A tryptophan on a loop was the landmark of this site, which lay on a putative lumazine-binding protein from Bacteroidota. The binder was a nanobody, altered through swaps chosen by a script. Every structure and every effect on binding here was computed, so each is a plausible guess and none is a measurement.

The target: MEVSQEEKQGILRAIDLYVEGGRKASGKIAAEAFSPTATMSWNEEGKLKSVPIQVLIDGFDSWEPTEASYELTTLDVAEDVAIVRIESQFGPSKFADMFTLVKDGELWKIVSKVYHVKK

The starting nanobody: QVKLEESGGGLVQAGRSLRLSCAASEHISDDYDVGWFRQAPGKERESVAVIYDDGDTISYADSVKGRFTISRDNAKKTLYLQMNSLKPEDTAVYYCAARSVRNIYHPSWGQGTQVTVSS

Predicted starting complex, target first:
């Protein structure tokens, strides 16, 4: 399956905004990456947890700026929907992240984030 | 959620020292980023000092480097901020904060303790 460079760049723009939001401790920047109705889910002590993405946005506003980076491992597109997997790092903290995205007009938006904290 | 309670604030003359303490309701050594933040009148809250969960990564605001030292006593579940060579510009409400590395978007905050530095 061939993914156009234009579509790849548009999808990664959303990922870049998410990472930049953490780098700058800016929920405003991060909010540009997500659908307003997006969710974030993870396993906490054996239990599935899910919250509205606003929790992530507020969380970025609450802490300090940090160095942040990611490595793309998977990107797949089917028309106007996509999945992305990254390995990310915010300061010393490392994460495995998976995202689902939908193209909303001209912009790709994240509609779901799931993650695991790496040690 | 971990519960946090600050103590040790007060009125102090410039050039003097003060030590803040933060008692935690549970152990905060391995799975938490912990830190001190402050908010001066009319300003946004800013980070002062943070210890990350790896125990090796410590961050200080430029304005306090060399004067303030963050430390923790894991057996007592207590975080400390030693503040030396205090300046009037250090006047603020100081907050203890902790966030689980499994849920970094939802930190716990103490109630705050006032530090006032007179010239």
């Amino acid at each position: 399956m061939e993914v156009s460079q234009e579509e790849k760049q548009g999808i990664l723009r959303a990922i870049d905004l998410y990472v930049e939001g953490g780098r700058k401790a800016s929920g405003k920047i991060a909010a540009e990456a997500f659908s307003p109705t997006a969710t974030m889910s993870w396993n906490e002590e054996g239990k599935l947890k899910s919250v509205p993405i606003q929790v992530l946005i507020d969380g970025f506003d609450s802490w300090e700026p940090t160095e942040a980076s990611y490595e793309l491992t998977t990107l797949d597109v089917a028309e106007d929907v996509a999945i992305v997997r990254i390995e990310s790092q915010f300061g010393p903290s490392k994460f495995a992240d998976m995202f689902t995205l939908v193209k909303d007009g001209e912009l790709w938006k994240i509609v779901s984030k799931v993650y695991h904290v790496k040690k | 959620q971990v519960k946090l309670e600050e103590s040790g604030g007060g009125l102090v003359q410039a050039g003097r020292s003060l030590r803040l303490s933060c008692a935690a309701s549970e152990h905060i050594s391995d799975d938490y980023d912990v830190g001190w933040f402050r908010q001066a009148p009319g300003k946004e809250r800013e980070s002062v000092a943070v210890i990350y969960d790896d125990g090796d990564t410590i961050s200080y605001a430029d304005s306090v480097k060399g004067r303030f030292t963050i430390s923790r006593d894991n057996a007592k579940k207590t975080l400390y901020l030693q503040m030396n060579s205090l300046k009037p510009e250090d006047t603020a409400v100081y907050y203890c904060a902790a966030r689980s590395v499994r849920n970094i978007y939802h930190p716990s905050w103490g109630q705050g303790t006032q530090v006032t530095v007179s010239s």

Residues are numbered sequentially along each chain, without an antibody numbering scheme. At the start, that tryptophan, the target's W63, lay among the binder's F37, V50, Y52, A97, R99 and P107. Beside it, target E64 made hydrogen bonds with binder Y52 and S59. The binder's Y105, in CDR3, rested on a largely hydrophobic target patch that included M40, V55, L56, F60 and Y115.

## Candidate 1: positions 53 and 99

D53→L + R99→S ranked far lower than the starting design, which was kept. In CDR2, D53 had no lasting contact with the target, while R99 in CDR3 lay against target W63. With both replaced, the nanobody could not be placed reliably. Serine may have been too short to cover the tryptophan, though the pairing left the blame uncertain.

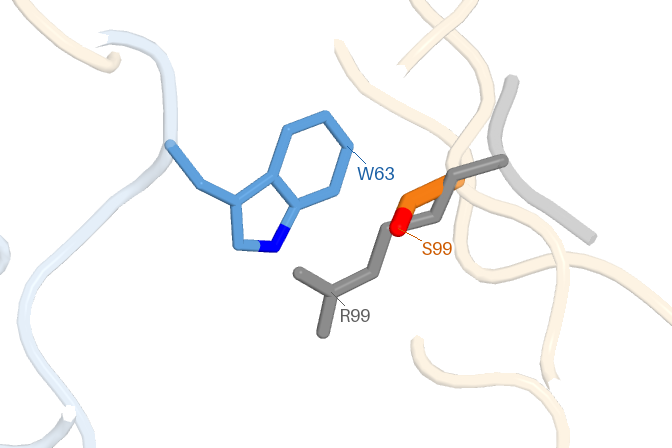
The R99→S swap beside target W63, with the old side chain gray, the new one orange and the target in blue. The close-ups each come from a single predicted structure, whose polar contacts are dashed; the text follows the consensus of the predictions, so the two can differ.

## Candidate 2: position 53

D53→H came out ahead in the prediction and became the best design so far. Where the aspartate had no steady partner, histidine settled against target P92 and S93, and the neighbouring binder D54 also reached P92. A flat ring suits the nonpolar face of a proline, which probably contributed to the gain.

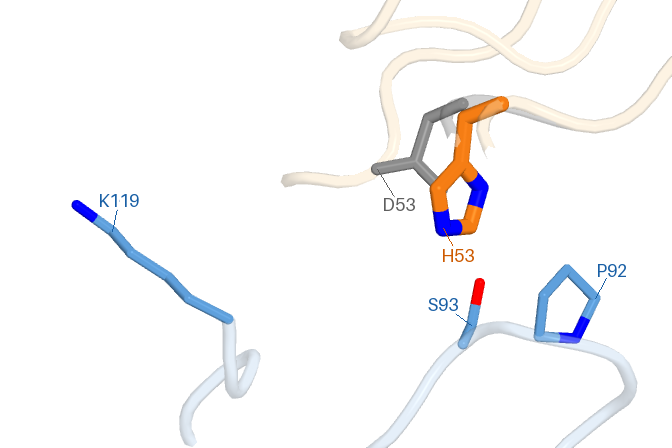
The D53→H swap with target P92, S93 and K119.

## Candidate 3: position 100

S100→R was predicted to be harmless but no help, and was set aside. The CDR3 serine had made no regular contact, whereas arginine formed salt bridges with target E44 and E45. Charges give up favourable interactions with water when they pair, and that cost may have cancelled the benefit.

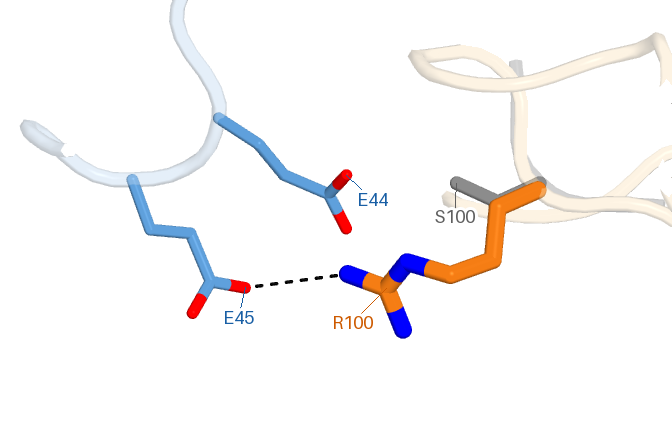
The S100→R swap with target E44 and E45.

## Candidate 4: positions 106 and 107

H106→F + P107→W fell far behind the best design so far. Phenylalanine lost the histidine's contact with target V55. The proline had touched target S62 and W63, but its replacement reached only S62. Binder F37 and V50 also left W63, and binder S47 lost its hydrogen bond to target E64. New contacts, including a salt bridge from binder R99 to E64, did not compensate. The added bulk may have disturbed the pocket around W63.

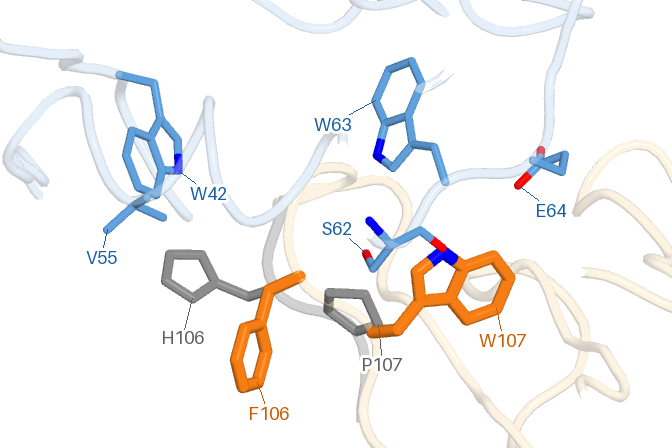
The H106→F + P107→W swaps with target W42, V55, S62, W63 and E64.

## Candidate 5: positions 100 and 101

With S100→R + V101→I, the ranking stayed about level, and neither swap was kept. Arginine again paired with target E44 and E45. Valine had only grazed target V117, while isoleucine leaned on target K119. Binder R102 gained a backbone hydrogen bond to target Y115 but also brought its positive charge near K119, so attraction and repulsion may have balanced.

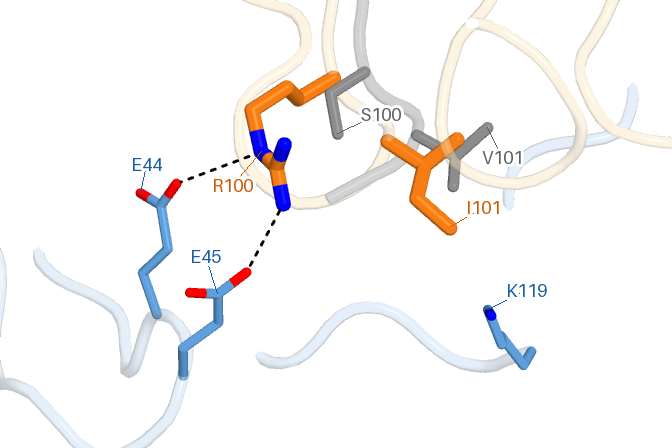
The S100→R + V101→I swaps with target E44, E45 and K119.

## Candidate 6: positions 50 and 105

V50→Y + Y105→V was predicted to be very harmful. V50 had fitted against target W63 and E64, and Y105 had covered the hydrophobic patch. Afterwards, no convincing complex emerged. Tyrosine could have crowded the first spot, or valine could have left the second underfilled, since a hydrophobic side chain also needs enough reach.

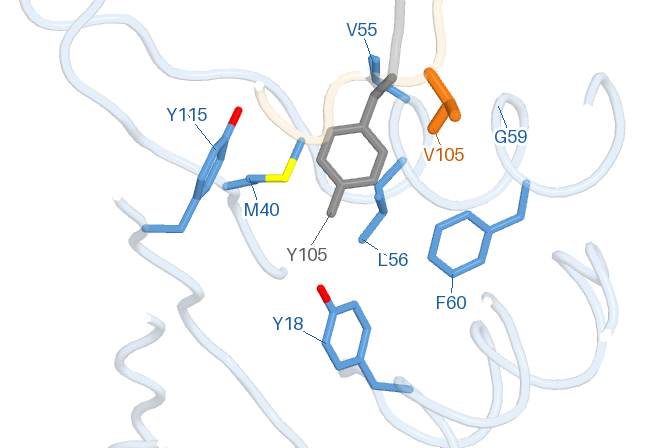
The Y105→V swap with target residues including M40, V55, L56, F60 and Y115.

## Candidate 7: position 52

On its own, Y52→R ranked far lower. The CDR2 tyrosine had hydrogen-bonded to target W63 and E64 while resting on P92. Arginine kept P92 and made a salt bridge with E64, but lost the bond to W63. Binder V50, H53 and D54 each lost contact too, with target W63, S93 and P92 respectively. A complementary charge was apparently a poor substitute for a rigid ring that helped seat its neighbours.

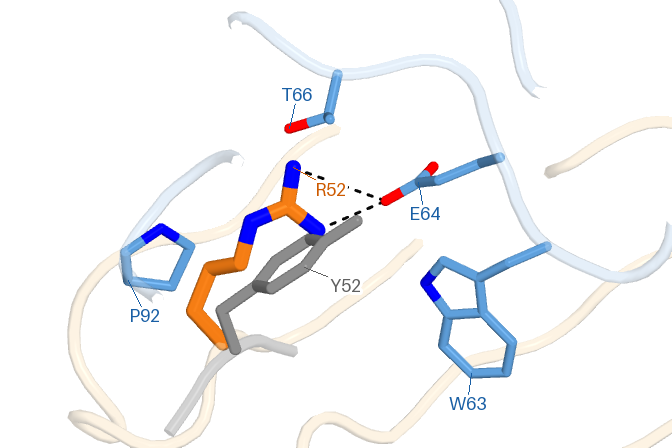
The Y52→R swap with target W63, E64, T66 and P92.

## Candidate 8: positions 31 and 106

D31→S + H106→T ranked higher, and both swaps joined H53 in the best design so far. Position 31, in CDR1, had no steady target contact before or after. In CDR3, histidine had pressed on target V55, which threonine only brushed. The contacts did not explain this gain, and neither swap was tested alone.

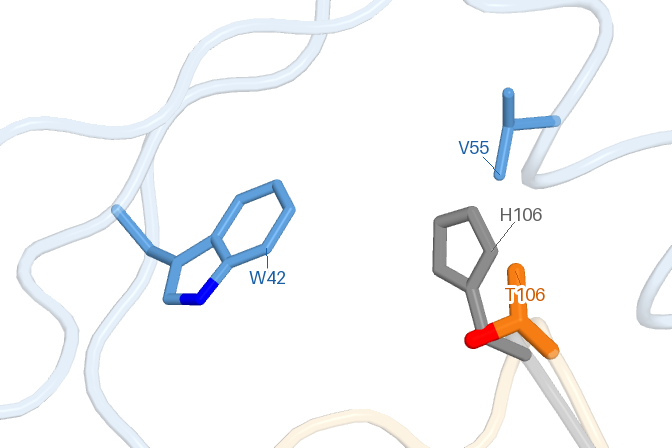
The H106→T swap with target W42 and V55.

## Candidate 9: position 102

R102→K made little difference to the prediction, so arginine stayed. Its salt bridge with target E45 gave way to glancing contacts between lysine and target W42, E44, E45, Y115 and V117. That particular bridge seemed dispensable, at least while the positive charge remained.

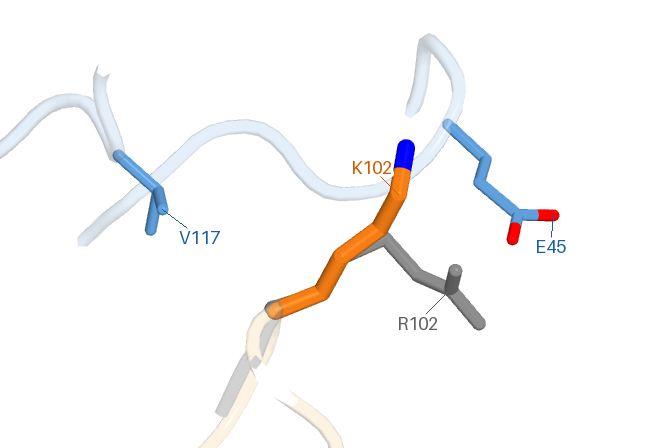
The R102→K swap with target E45 and V117.

## Candidate 10: positions 100 and 104

S100→R + I104→P was predicted to be helpful, and the pair was carried forward. Unlike serine, R100 reached target E44 in a salt bridge. Isoleucine had sat against target F95, whereas proline only skimmed F95 and Y115. Binder R102 traded its bridge with target E45 for a backbone hydrogen bond to Y115.

Because S100→R had been neutral in an earlier design, the proline or the combination was the likelier cause. Proline restricts the backbone and may have held CDR3 in a suitable shape.

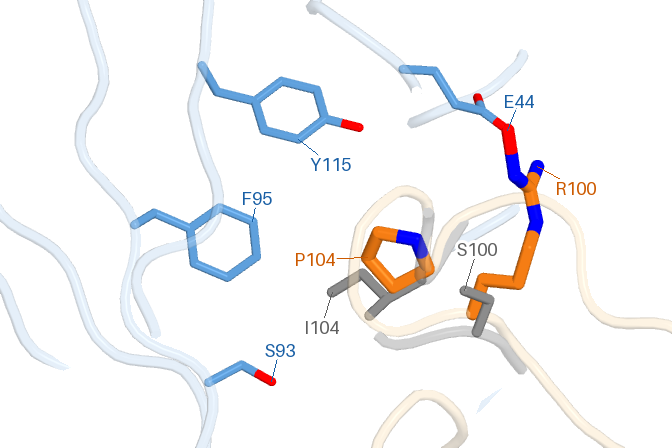
The S100→R + I104→P swaps with target E44, S93, F95 and Y115.

## Candidate 11: positions 52 and 105

Y52→L + Y105→S came out far behind the updated design, with no dependable placement on the target. Leucine's side chain could not supply the hydrogen bonding that Y52 had offered target W63 and E64. Serine was small and polar where Y105 had spanned the hydrophobic patch. Either loss might have been enough.

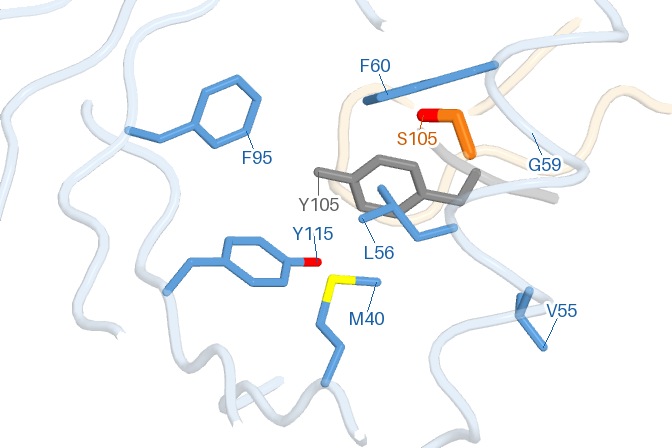
The Y105→S swap with target residues including M40, V55, L56, F60 and Y115.

## Candidate 12: positions 50 and 54

V50→I + D54→Y ranked lower and was dropped. Isoleucine touched target W63 and E64 as valine had. Tyrosine, however, lost the aspartate's contact with target P92, and binder T57 left that proline too. Binder P104 moved onto target F95, while binder R102 neared the like charge of target K119. A looser fit around P92 was a possible cause, though it could not be assigned to either swap.

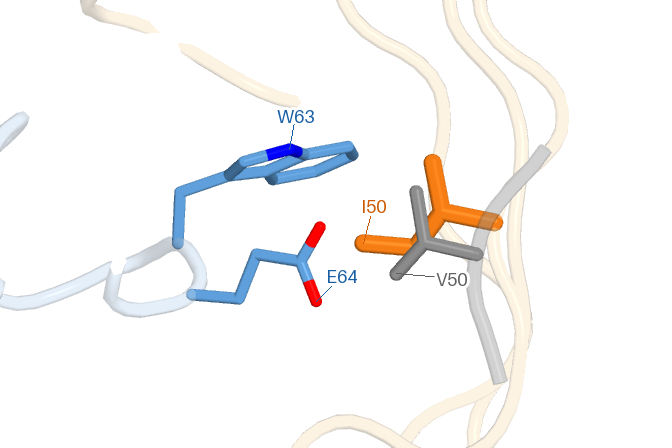
The V50→I swap with target W63 and E64.

## Candidate 13: positions 57 and 99

The prediction put T57→I + R99→H far behind. T57 had rested on target P92 and R99 on target W63, and the variant found no trustworthy binding position. Histidine is shorter than arginine and usually uncharged, so it may have covered the tryptophan poorly, but the isoleucine could also have contributed.

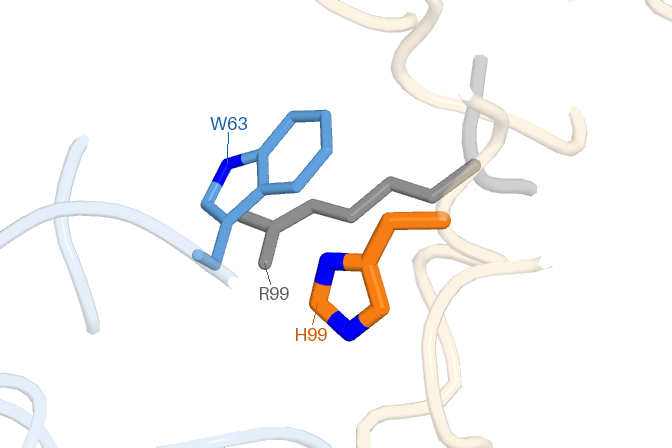
The R99→H swap with target W63.

## Candidate 14: positions 33 and 105

D33→L + Y105→I was predicted to be strongly harmful. D33, in CDR1, had only brushed target W63, whereas Y105 had lain across the hydrophobic patch. The new complex was too uncertain to read contacts from. As with valine and serine, losing the broad aromatic ring was the natural suspect, but a second swap again clouded the case.

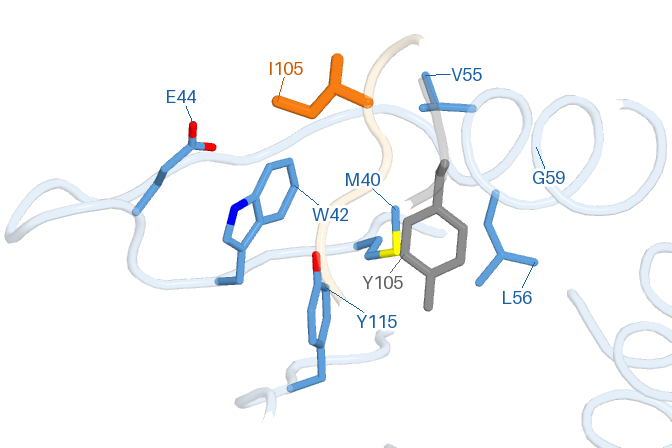
The Y105→I swap, laid onto the earlier design's pose, with target residues including M40, V55, L56 and Y115.

## Candidate 15: positions 97 and 107

A97→F + P107→F ranked lower than the best design so far. The small alanine had touched target W63, yet F97 found no steady partner. F107 kept the proline's contacts with target S62 and W63. Binder F37 and V50 came away from W63, and binder S47 lost its hydrogen bond to target E64, although other contacts formed with S62 and E64. The large rings probably displaced the tryptophan from its pocket.

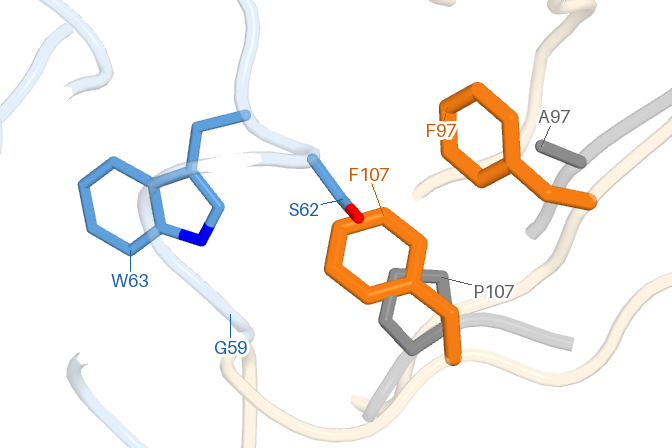
The A97→F + P107→F swaps with target G59, S62 and W63.

## Candidate 16: positions 52 and 102

For Y52→L + R102→V, the ranking was far lower, and no reliable arrangement was found. Y52 had hydrogen-bonded to target W63 and E64, and R102 had made a backbone hydrogen bond to target Y115. Valine could in principle keep a backbone bond, so suspicion fell more on losing the tyrosine, whose replacement alone had already been costly.

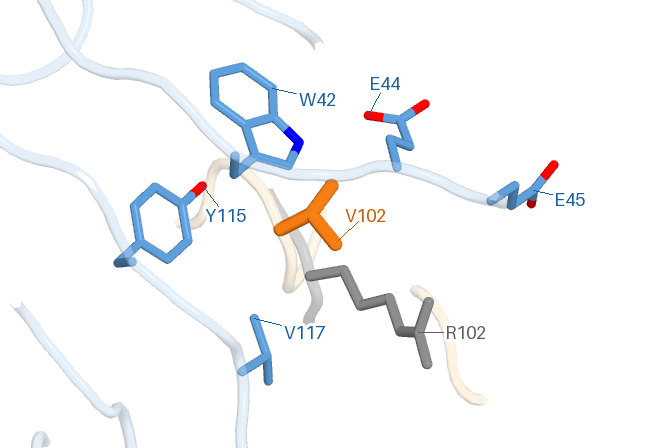
The R102→V swap with target W42, E44, E45, Y115 and V117.

## Candidate 17: position 99

The single swap R99→W came out far behind in the prediction. Arginine had lain against target W63, but the new ring touched and hydrogen-bonded to target S62 instead. Binder P104 gained contact with W63, while binder F37 and V50 lost theirs and Y52 lost its hydrogen bond there. Arginine's flexible stem and flat, positive tip suit an aromatic face, which may explain why no replacement tried here matched it.

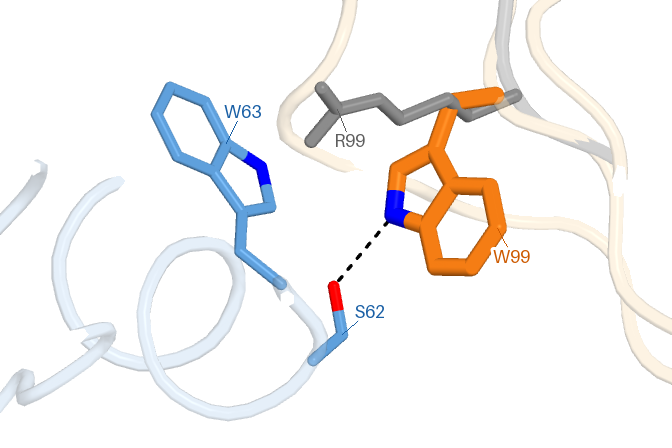
The R99→W swap with target S62 and W63.

## Candidate 18: positions 28 and 106

I28→L + T106→S was predicted to be harmless, with no gain, and was not adopted. Position 28 in CDR1 had no steady target partner either way, and serine grazed target V55 as threonine had. Framework residue W109 picked up contact with target S62. Such conservative changes outside the core of the interface apparently mattered little.

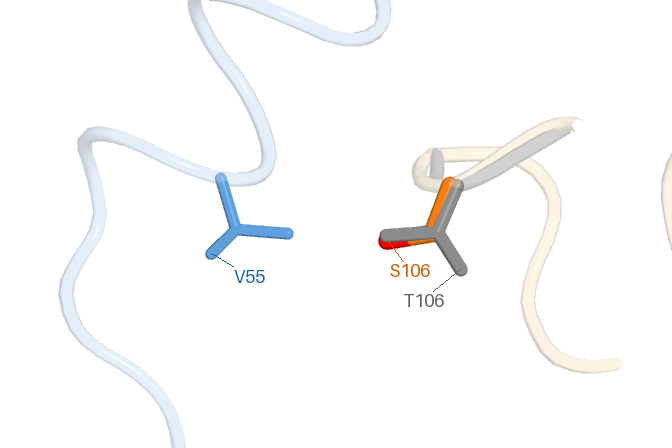
The T106→S swap with target V55.

## Candidate 19: positions 97 and 99

A97→I + R99→G ranked far lower. Both original residues had lined the pocket for target W63, and without them the nanobody could not be positioned with confidence. Isoleucine may have crowded the pocket, while glycine may have removed one wall and loosened CDR3.

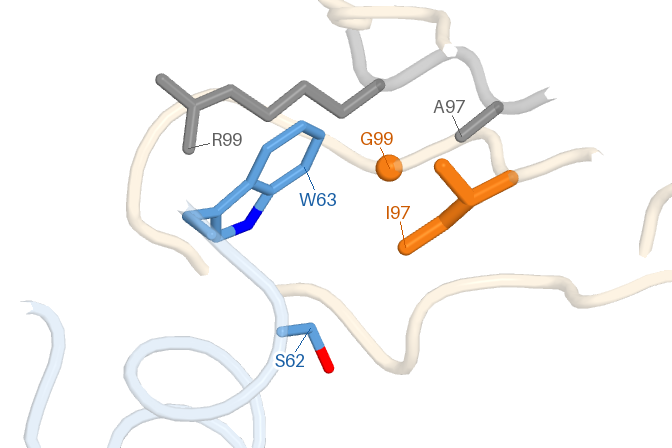
The A97→I + R99→G swaps with target S62 and W63.

## The resulting design

The overall best was candidate 10, carrying D31→S + D53→H + S100→R + I104→P + H106→T. It ranked far higher than the start, and its interface was predicted with confidence.

Its sequence: QVKLEESGGGLVQAGRSLRLSCAASEHISDSYDVGWFRQAPGKERESVAVIYHDGDTISYADSVKGRFTISRDNAKKTLYLQMNSLKPEDTAVYYCAARRVRNPYTPSWGQGTQVTVSS

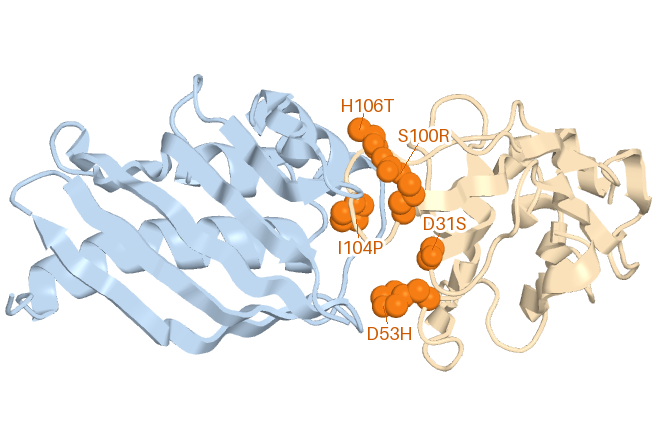
The whole final complex, with the target pale blue, the binder pale orange and the side chains that differ from the start as orange spheres.

The predictions favoured a binder that enclosed target W63 with F37, V50, Y52, A97, R99 and P107. Single swaps gave the clearest support for a hydrogen-bonding aromatic at 52 and an arginine at 99. Paired swaps suggested compact residues at 50, 97 and 107, and a broad aromatic at 105 to cover the target's hydrophobic patch. The binder's small polar S47 and S59 bonded to target E64, though neither was varied.

Around that core, the predictions favoured histidine at binder position 53, against target P92 and S93. They also favoured S31 with T106, and R100 with P104, each as a pair. Extra salt bridges alone brought no predicted benefit. The changes to avoid were crowding the tryptophan's pocket with large rings, shrinking the binder's Y105, and giving up its Y52 or R99.